Client: The target is an RNase H type-1 domain-containing protein from Araneidae, possibly just one domain: MLLHESDLNNVSVQFFDFFTFPPWDIPQFSFLNPFSGFDKSSTAPITFQQLFHHHRYQYSSFVPIFTDGSKSDGHVGCGVVFPSDTLSYRLYTCCSVFTAELVAIFYALQEILPSNQRNFIIYTDSMSALETLSHYDNRIHPVALEILSVLQFLRNKGFNIIFCWVPSHVGISGNETADIIARFASNFSQEHFLTAILKSF

The starting antibody Fv is: VH: EVQLLESGGGLVQPGGSLRLSCAASGFTFRDFEMNWVRQAPGKGLEWVSSIIPFRSRTYYADSLKGRFTISRDNSKNTLYLQMNSLRAEDTAVYYCAREWKGSLDIWGQGTLVTVSS VL: QSVLTQPPSASGTPGQRVTISCTGTSSNFGASDEVSWYQQLPGTAPKLLIYGNNKRPSGVPNRFSGSKSGTSASLAISGLRSEDFADYYCGTRLNSLNVYVFGGGTRLEIK

Computed backbone of the complex, before any changes:
């Protein structure tokens, strides 16, 4: 079922075409982890905040974007935080939190497409999303496939897009804001539906 | 070998319509913005339109006044230009071009459109 | 009104160096907008010579070079040859408007 029948008002539906990358054009993906070697359970939140501040100084020419997905009591949302704006959406209740994390990244890339800036860094607390994007194969999640396709296009346009993992709930303000707006979006009275459809299935 | 091949040009009367096609080969078409550029006889290059492969985002030169529509079919590696309400000033060679890092790095050989009564 | 202005013609003799200017005249064309250069030999399609202000794609001889300072760009051709007789265009994507524009072109004559 592509749409929940009772929630058709104010609906946005996304269809993702199935495709495969040719062997010579397999997307390369990597991400930064400036927190490597620090354990969340044994490290004070202020330490993570200081590491992040130092990291931002090193990458001050890159526009920061934070993404997060949320699922609670069957309610699903995603959030994207830009320096001067935010985006958030309620998703189908059947979406996993993992799908919500990927959808947040997808929406971040959609806002980058028309931008006149070229250097961006996308922050996520989802190691699973980053590892999925790092390991393309023919069974890749449909949203991840679309993310990799958009990244290849942006590379060919001359964009520099960097991904960086951040720990959740340690007071990194952009990530905390993304989490908050994702949770609020999951409880919106007005739903925005995003569906990935593979034409070959 | 990377190639772009335009077709569909010809003679058309003012007010008529024509659809141009551009067949792409030798590269991953869906990874690139595609463009139409025209050149009137004896004149310079004029950018016409561009399209990115996602969400049908299209851009047009102001001079077209909504008469032309760019489209693409990624499954067929083909770019299109639908030209309506043609005028004598639309007479030109129409080039298909691939965008790469802010430049047009691959061009077709062009197809001539002549608008004359 | 053209966003990019080029001289309509230039000339030189074999072995010499010539420069072709490309000057932005619109507030929409800024110092951060990158310039590309195209060569169009008689009866042929344009060919990319320079991208990113000063970078050469593979296969373009190093006697072609580009530069940009502020809103003014230059194509330099050293060691002129008779086969360099062509029209030369500068172009840019105006990132603020998401459109592409060309200069009027410069015809290079070789004596």
């Amino acid at each position: 079922m592509l749409l929940h029948e009772s929630d058709l008002n104010n609906v946005s539906v996304q269809f993702f075409d199935f495709f495969t990358f040719p062997p010579w054009d397999i997307p390369q993906f990597s991400f930064l982890n400036p927190f490597s070697g620090f354990d969340k359970s044994s490290t004070a939140p202020i330490t993570f905040q200081q590491l992040f501040h130092h990291h931002r100084y090193q990458y001050s020419s890159f526009v920061p974007i934070f993404t997060d997905g949320s699922k609670s009591d069957g309610h699903v949302g995603c959030g994207v935080v830009f320096p001067s704006d935010t985006l958030s959406y309620r998703l189908y209740t059947c979406c996993s939190v993992f799908t919500a994390e990927l959808v947040a990244i997808f929406y971040a890339l959609q806002e980058i497409l028309p931008s006149n800036q070229r250097n961006f860094i996308i922050y996520t607390d989802s190691m699973s999303a980053l590892e999925t994007l790092s390991h393309y194969d023919n069974r890749i999640h449909p949203v991840a496939l679309e993310i990799l396709s958009v990244l290849q296009f942006l590379r060919n346009k001359g964009f520099n897009i960097i991904f960086c993992w951040v720990p959740s709930h340690v007071g990194i303000s952009g990530n905390e804001t993304a989490d908050i707006i994702a949770r609020f979006a999951s409880n919106f009275s007005q739903e925005h539906f995003l569906t990935a459809i593979l034409k070959s299935f | 070998e990377v190639q772009l091949l335009e077709s569909g040009g010809g003679l058309v009367q003012p007010g008529g319509s024509l659809r141009l096609s551009c067949a792409a080969s030798g590269f991953t078409f869906r990874d690139f913005e595609m463009n139409w550029v025209r050149q009137a006889p004896g004149k310079g290059l004029e950018w016409v339109s561009s399209i990115i492969p996602f969400r049908s985002r299209t851009y047009y030169a102001d001079s077209l006044k909504g008469r032309f529509t760019i489209s693409r079919d990624n499954s067929k590696n083909t770019l299109y230009l639908q030209m309506n309400s043609l005028r004598a000033e639309d007479t030109a060679v129409y080039y298909c071009a691939r965008e790469w890092k802010g430049s047009l790095d691959i061009w077709g050989q062009g197809t001539l459109v002549t608008v004359s009564s | 009104q053209s966003v990019l202005t080029q001289p309509p013609s230039a000339s030189g003799t074999p072995g010499q160096r010539v420069t072709i200017s490309c000057t932005g005249t619109s507030s929409n064309f800024g110092a951060s907008d990158e310039v590309s250069w195209y060569q169009q030999l008689p009866g042929t399609a344009p060919k990319l010579l320079i991208y990113g202000n000063n970078k050469r794609p593979s296969g373009v001889p190093n006697r072609f070079s580009g530069s940009k300072s502020g809103t003014s760009a230059s194509l330099a051709i050293s060691g002129l040859r008779s086969e360099d007789f062509a029209d030369y265009y500068c172009g840019t994507r105006l990132n603020s408007l998401n459109v592409y524009v060309f200069g009027g072109g410069t015809r290079l004559e070789i004596k």

How does it sit?

Consultant: Every structure and binding change here is computed rather than measured. Numbering runs sequentially along each chain. VH covers a helical patch: its E33, I52, P53 and F54 surround target F153, while its E33 and E99 form salt bridges with target K157. VL CDR-L3 lies beside target N116 and R118.

Client: True or false: VH I52Y with VH R57I, both in CDR-H2, would boost affinity.

Consultant: True, predicted affinity goes up, making this the running best. VH I52 touches only target F153; the larger tyrosine also reaches target K157 and L113, hydrogen-bonding to the latter's backbone. VH 57 trades a backbone hydrogen bond to target Q110 and contact with P114 for packing against L113. Either mutation could be responsible.

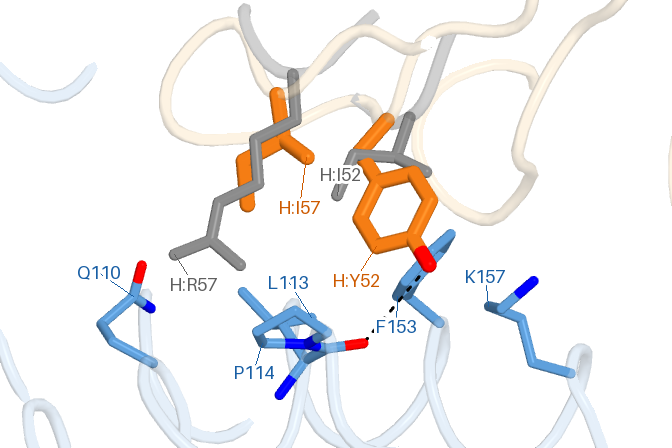
VH I52Y and R57I, old side chains gray and new orange, with target Q110, L113, P114, F153 and K157 in blue. These views use one predicted model apiece and draw its polar contacts as dashes; some don't hold up in repeat predictions, and the text doesn't count them.

Client: Say what VH F54H does to the interaction.

Consultant: It tightens the predicted interaction and joins the running best. Phenylalanine touches target V150 and F153; histidine adds L113 and S149, though VH Y52 loses its hydrogen bond. The starting phenylalanine reaches these residues too, so packing alone hardly explains the gain.

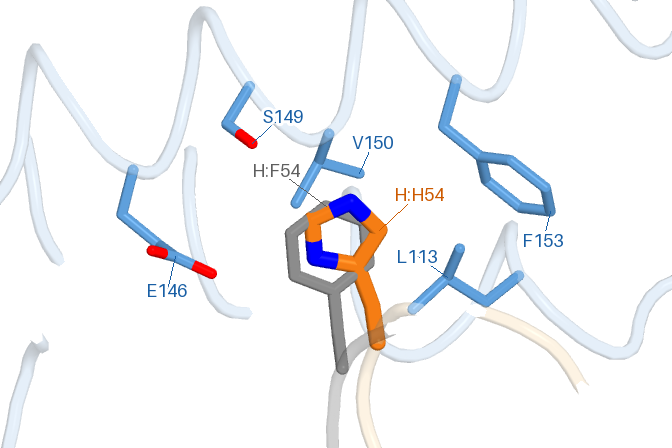
VH F54H with target L113, E146, S149, V150 and F153.

Client: Does VL N95R, in CDR-L3, sacrifice binding strength?

Consultant: Yes, predicted strength falls sharply. Asparagine only grazes target N116 and R118, whereas arginine presses against R118, probably creating repulsion between the positive charges.

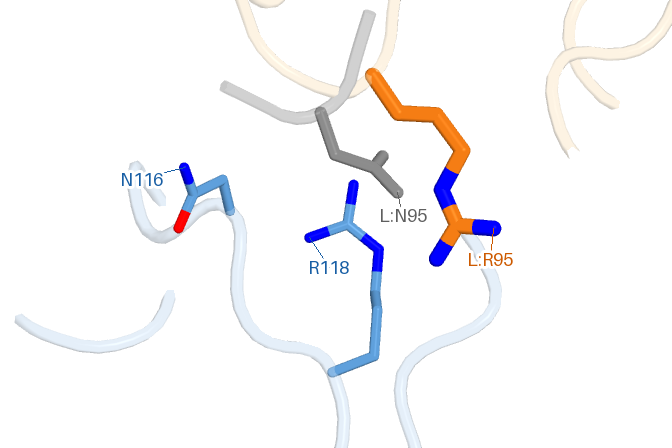
VL N95R with target N116 and R118.

Client: True or false: VH H54F with VH G102D would boost affinity.

Consultant: False; predicted affinity goes down. Phenylalanine keeps histidine's packing partners. In CDR-H3, glycine skims target K157, while aspartate forms salt bridges with it and target R118. VH Y52 also regains its hydrogen bond. These apparently helpful contacts leave the loss unexplained.

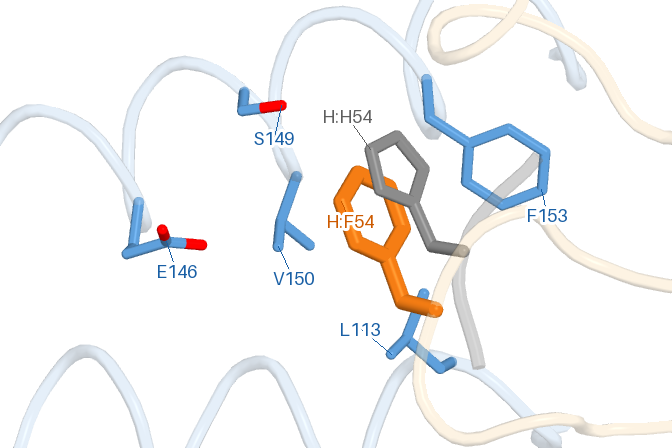
VH H54F with target L113, E146, S149, V150 and F153.

Client: Say what VL N98L does to the interaction.

Consultant: It greatly loosens the modelled interaction. This CDR-L3 asparagine hydrogen-bonds to the backbone of target P114. Leucine's side chain cannot, and rests against target S115 and N116 as the pose shifts. That bond may help position the binder.

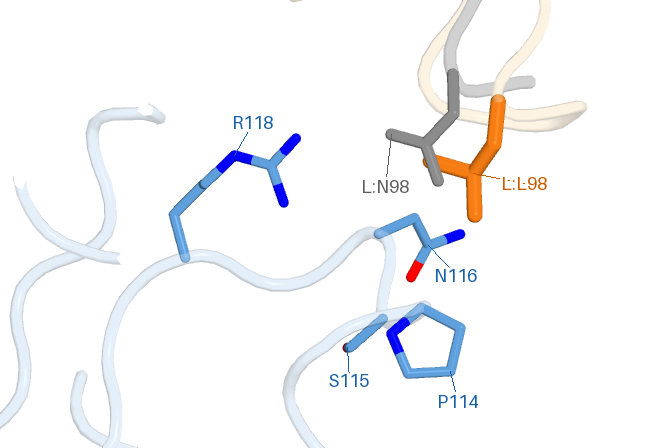
VL N98L with target P114, S115, N116 and R118.

Client: Does VH F32Y, in CDR-H1, sacrifice binding strength?

Consultant: No, predicted strength is roughly preserved. Both rings lie against target N156, and the hydroxyl appears to add little. The running best keeps phenylalanine.

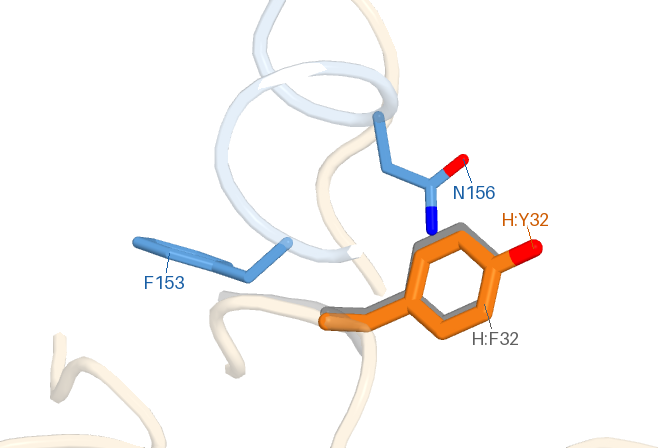
VH F32Y with target F153 and N156.

Client: True or false: VH P53V would boost affinity.

Consultant: False; computed affinity drops steeply. Proline sits against target F153, but the valine variant cannot be placed reliably. Proline's constrained backbone may hold CDR-H2 in a useful shape.

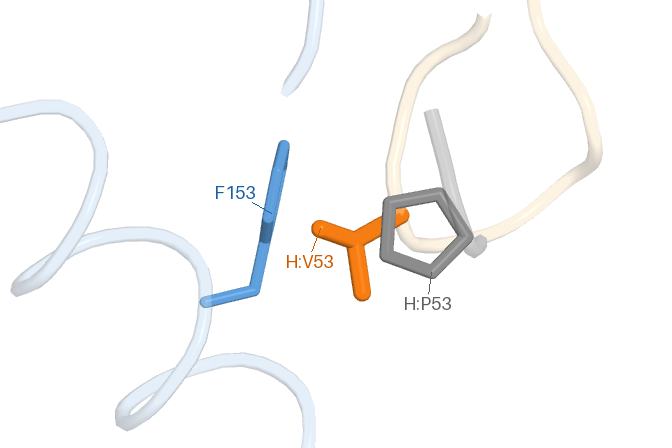
VH P53V overlaid on the earlier pose, with target F153.

Client: Say what VH E33K does to the interaction.

Consultant: It loosens the predicted interaction severely. Glutamate touches target F153 and pairs with K157; with lysine, no dependable pose emerges. Reversing the charge plausibly turns attraction into repulsion.

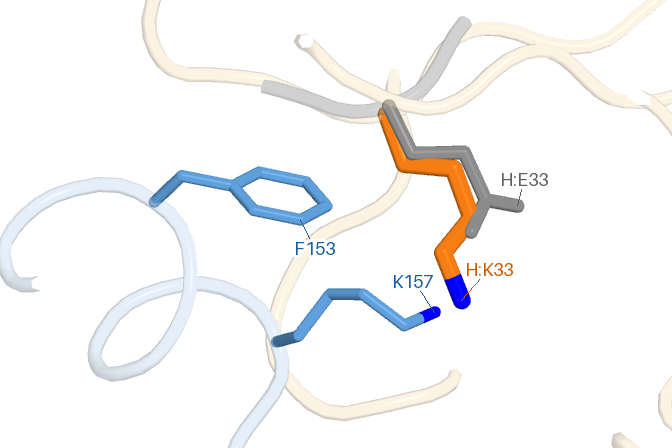
VH E33K overlaid on the earlier pose, with target F153 and K157.

Client: Do VH Y52F and VH H54T together sacrifice binding strength?

Consultant: Yes, a large loss is predicted. VH 52 keeps target L113 and F153 but loses K157. Threonine gives up histidine's packing against target L113, S149, V150 and F153, and merely brushes E146. Reduced coverage probably hurts, though neither mutation is isolated.

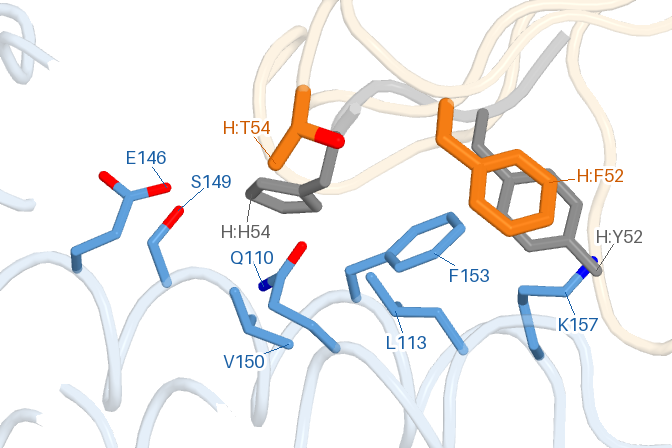
VH Y52F and H54T with target L113, E146, S149, V150, F153 and K157.

Client: True or false: VH Y52N with VL Y100L would boost affinity.

Consultant: False; predicted affinity goes far down. The smaller asparagine retains target F153 but loses L113 and K157, and VL 100 loses its faint touch on that lysine. The pose shifts and VH E99's salt bridge breaks, suggesting that one or both tyrosines support this arrangement.

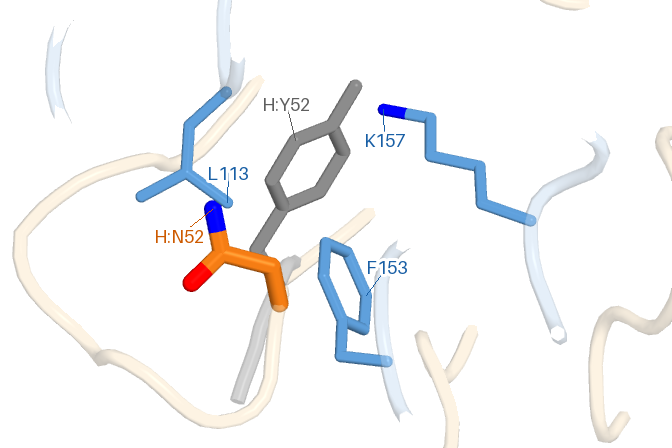
VH Y52N with target L113, F153 and K157.

Client: Say what VH D31M with VH Y59M does to the interaction.

Consultant: The pair loosens the computed interaction. VH M31 removes a negative charge near target D25 and packs against target F21, S149 and Q152. However, VH 59 loses its light contact with target P114, VL N98 its bond to that residue's backbone, and VH H54 its contact with target S149. Those losses may outweigh the gains.

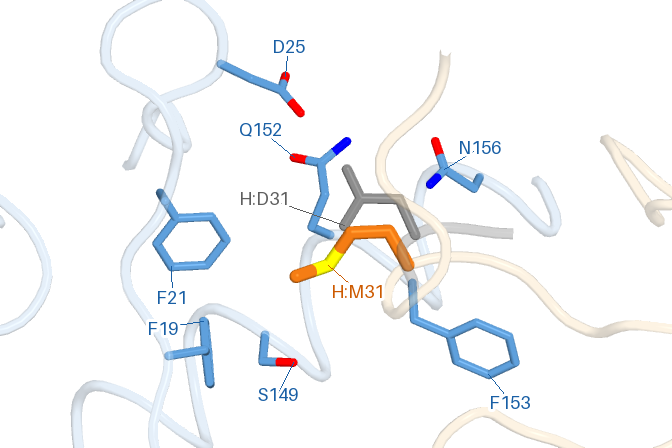
VH D31M with target F21, D25, S149, Q152 and N156.

Client: Do VH F32V and VH E33I sacrifice binding strength?

Consultant: Yes, much of the predicted strength goes. The original residues contact target N156, F153 and K157, while the variant's placement is uncertain. Isoleucine cannot form glutamate's salt bridge, a likely cost, but losing the neighbouring ring may also matter.

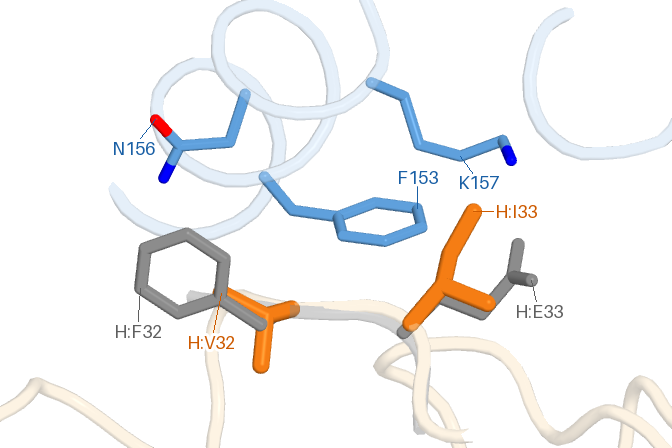
VH F32V and E33I overlaid on the earlier pose, with target F153, N156 and K157.

Client: True or false: VH T28N with VH E33D would boost affinity.

Consultant: False; expected affinity falls a long way. Aspartate still touches target F153 and pairs with K157, but VH 28 loses its hydrogen bond to target D25, and VH D31 and F32 let go of target N156. New salt bridges, VH R30 to target E146 and VH R55 to target E111, apparently cannot compensate. Either mutation might displace CDR-H1.

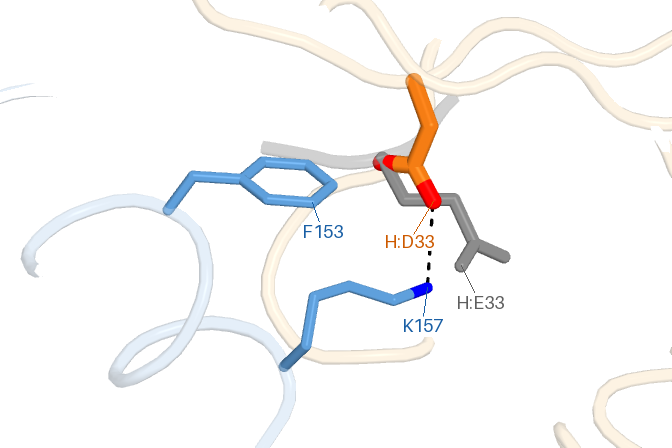
VH E33D with target F153 and K157.

Client: Say what VH D31Y with VH W100Y does to the interaction.

Consultant: The pair tightens the predicted interaction, and both enter the running best. Aspartate sits near the like-charged target D25; VH Y31 instead hydrogen-bonds to that residue's backbone and packs against target F21, D25, P27 and Q152. In CDR-H3, VH Y100 settles against target N156, which tryptophan scarcely reaches. Less repulsion and fuller packing probably help, but the credit cannot be divided.

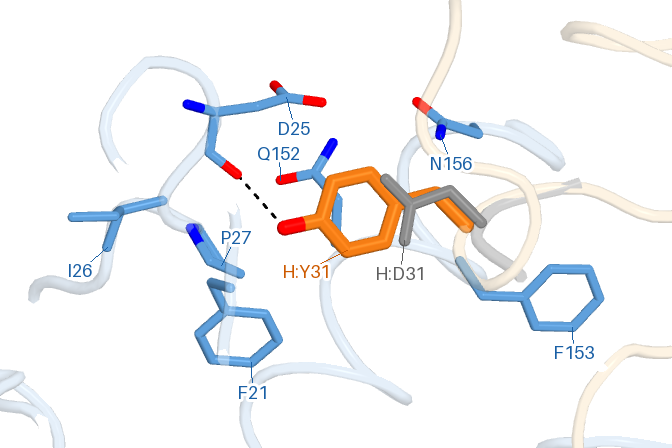
VH D31Y with target F21, D25, P27, Q152 and N156.

Client: Do VH E99D and VL N95R sacrifice binding strength?

Consultant: Yes, predicted strength drops heavily, leaving no trustworthy pose. VH E99 packs and pairs with target K157, which the shorter aspartate may struggle to reach. But VL N95R, beside target R118, is already damaging alone, so aspartate's share is unclear.

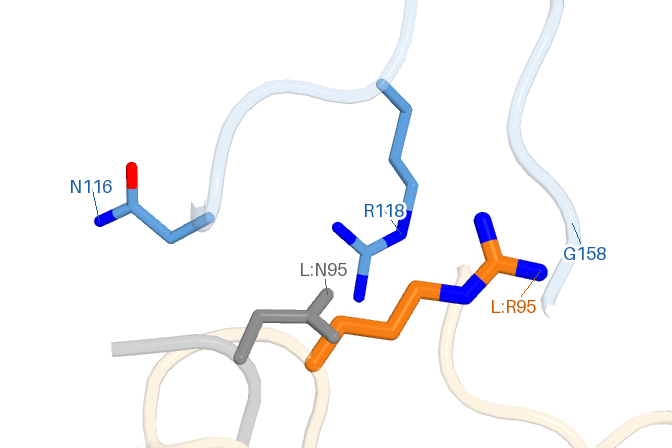
VL N95R with target N116, R118 and G158.

Client: True or false: VH E99Q would boost affinity.

Consultant: False; modelled affinity plunges, and the variant has no reliable placement. Glutamine is about glutamate's size but neutral, which suggests that the salt bridge to target K157 matters.

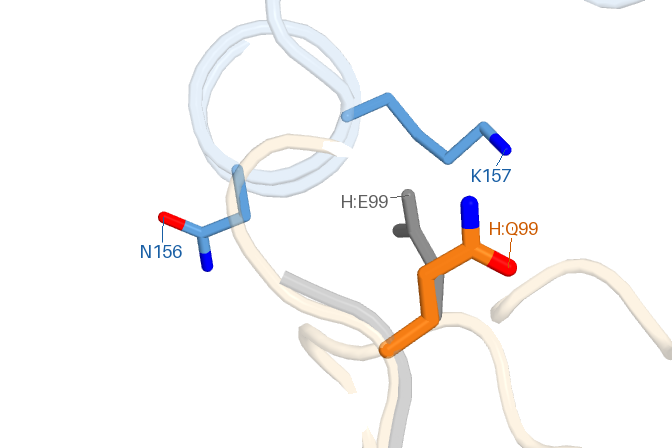
VH E99Q overlaid on the earlier pose, with target N156 and K157.

Client: Which design comes out best overall?

Consultant: The one carrying VH D31Y, I52Y, F54H, R57I and W100Y. It is predicted to bind far better than the start, with a confidently modelled interface: VH: EVQLLESGGGLVQPGGSLRLSCAASGFTFRYFEMNWVRQAPGKGLEWVSSIYPHRSITYYADSLKGRFTISRDNSKNTLYLQMNSLRAEDTAVYYCAREYKGSLDIWGQGTLVTVSS VL: QSVLTQPPSASGTPGQRVTISCTGTSSNFGASDEVSWYQQLPGTAPKLLIYGNNKRPSGVPNRFSGSKSGTSASLAISGLRSEDFADYYCGTRLNSLNVYVFGGGTRLEIK

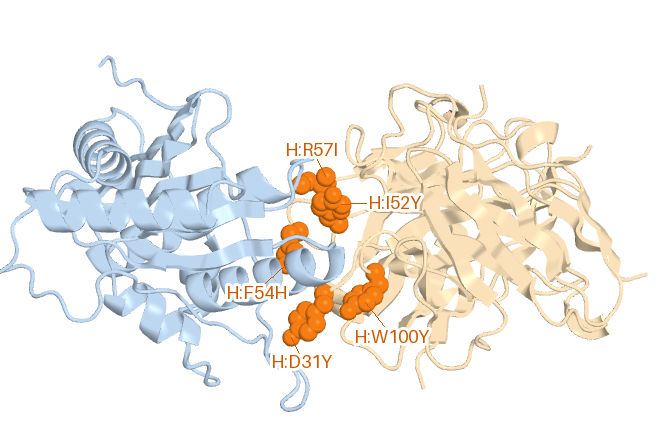
The final complex, target pale blue and binder pale orange, with side chains that differ from the start as orange spheres.

Client: What does this target want from a binder?

Consultant: The predictions favor glutamates at VH 33 and 99, both paired with target K157. Over target L113, V150 and F153, they favor VH Y52, P53, H54 and I57, largely for packing, with the histidine also hydrogen-bonding to target E146 in the final model. Tyrosines at VH 31 and 100 are favored together, against target D25's loop and N156, while VH 32 accepts phenylalanine or tyrosine. VL 98 is best left as asparagine, bonded to target P114's backbone.

They argue against positive charge at VH 33 or VL 95, neutralizing VH E99, swapping VH P53 for valine, and combinations that shrink the CDR-H2 rings. Extra salt bridges alone do not guarantee better predicted binding.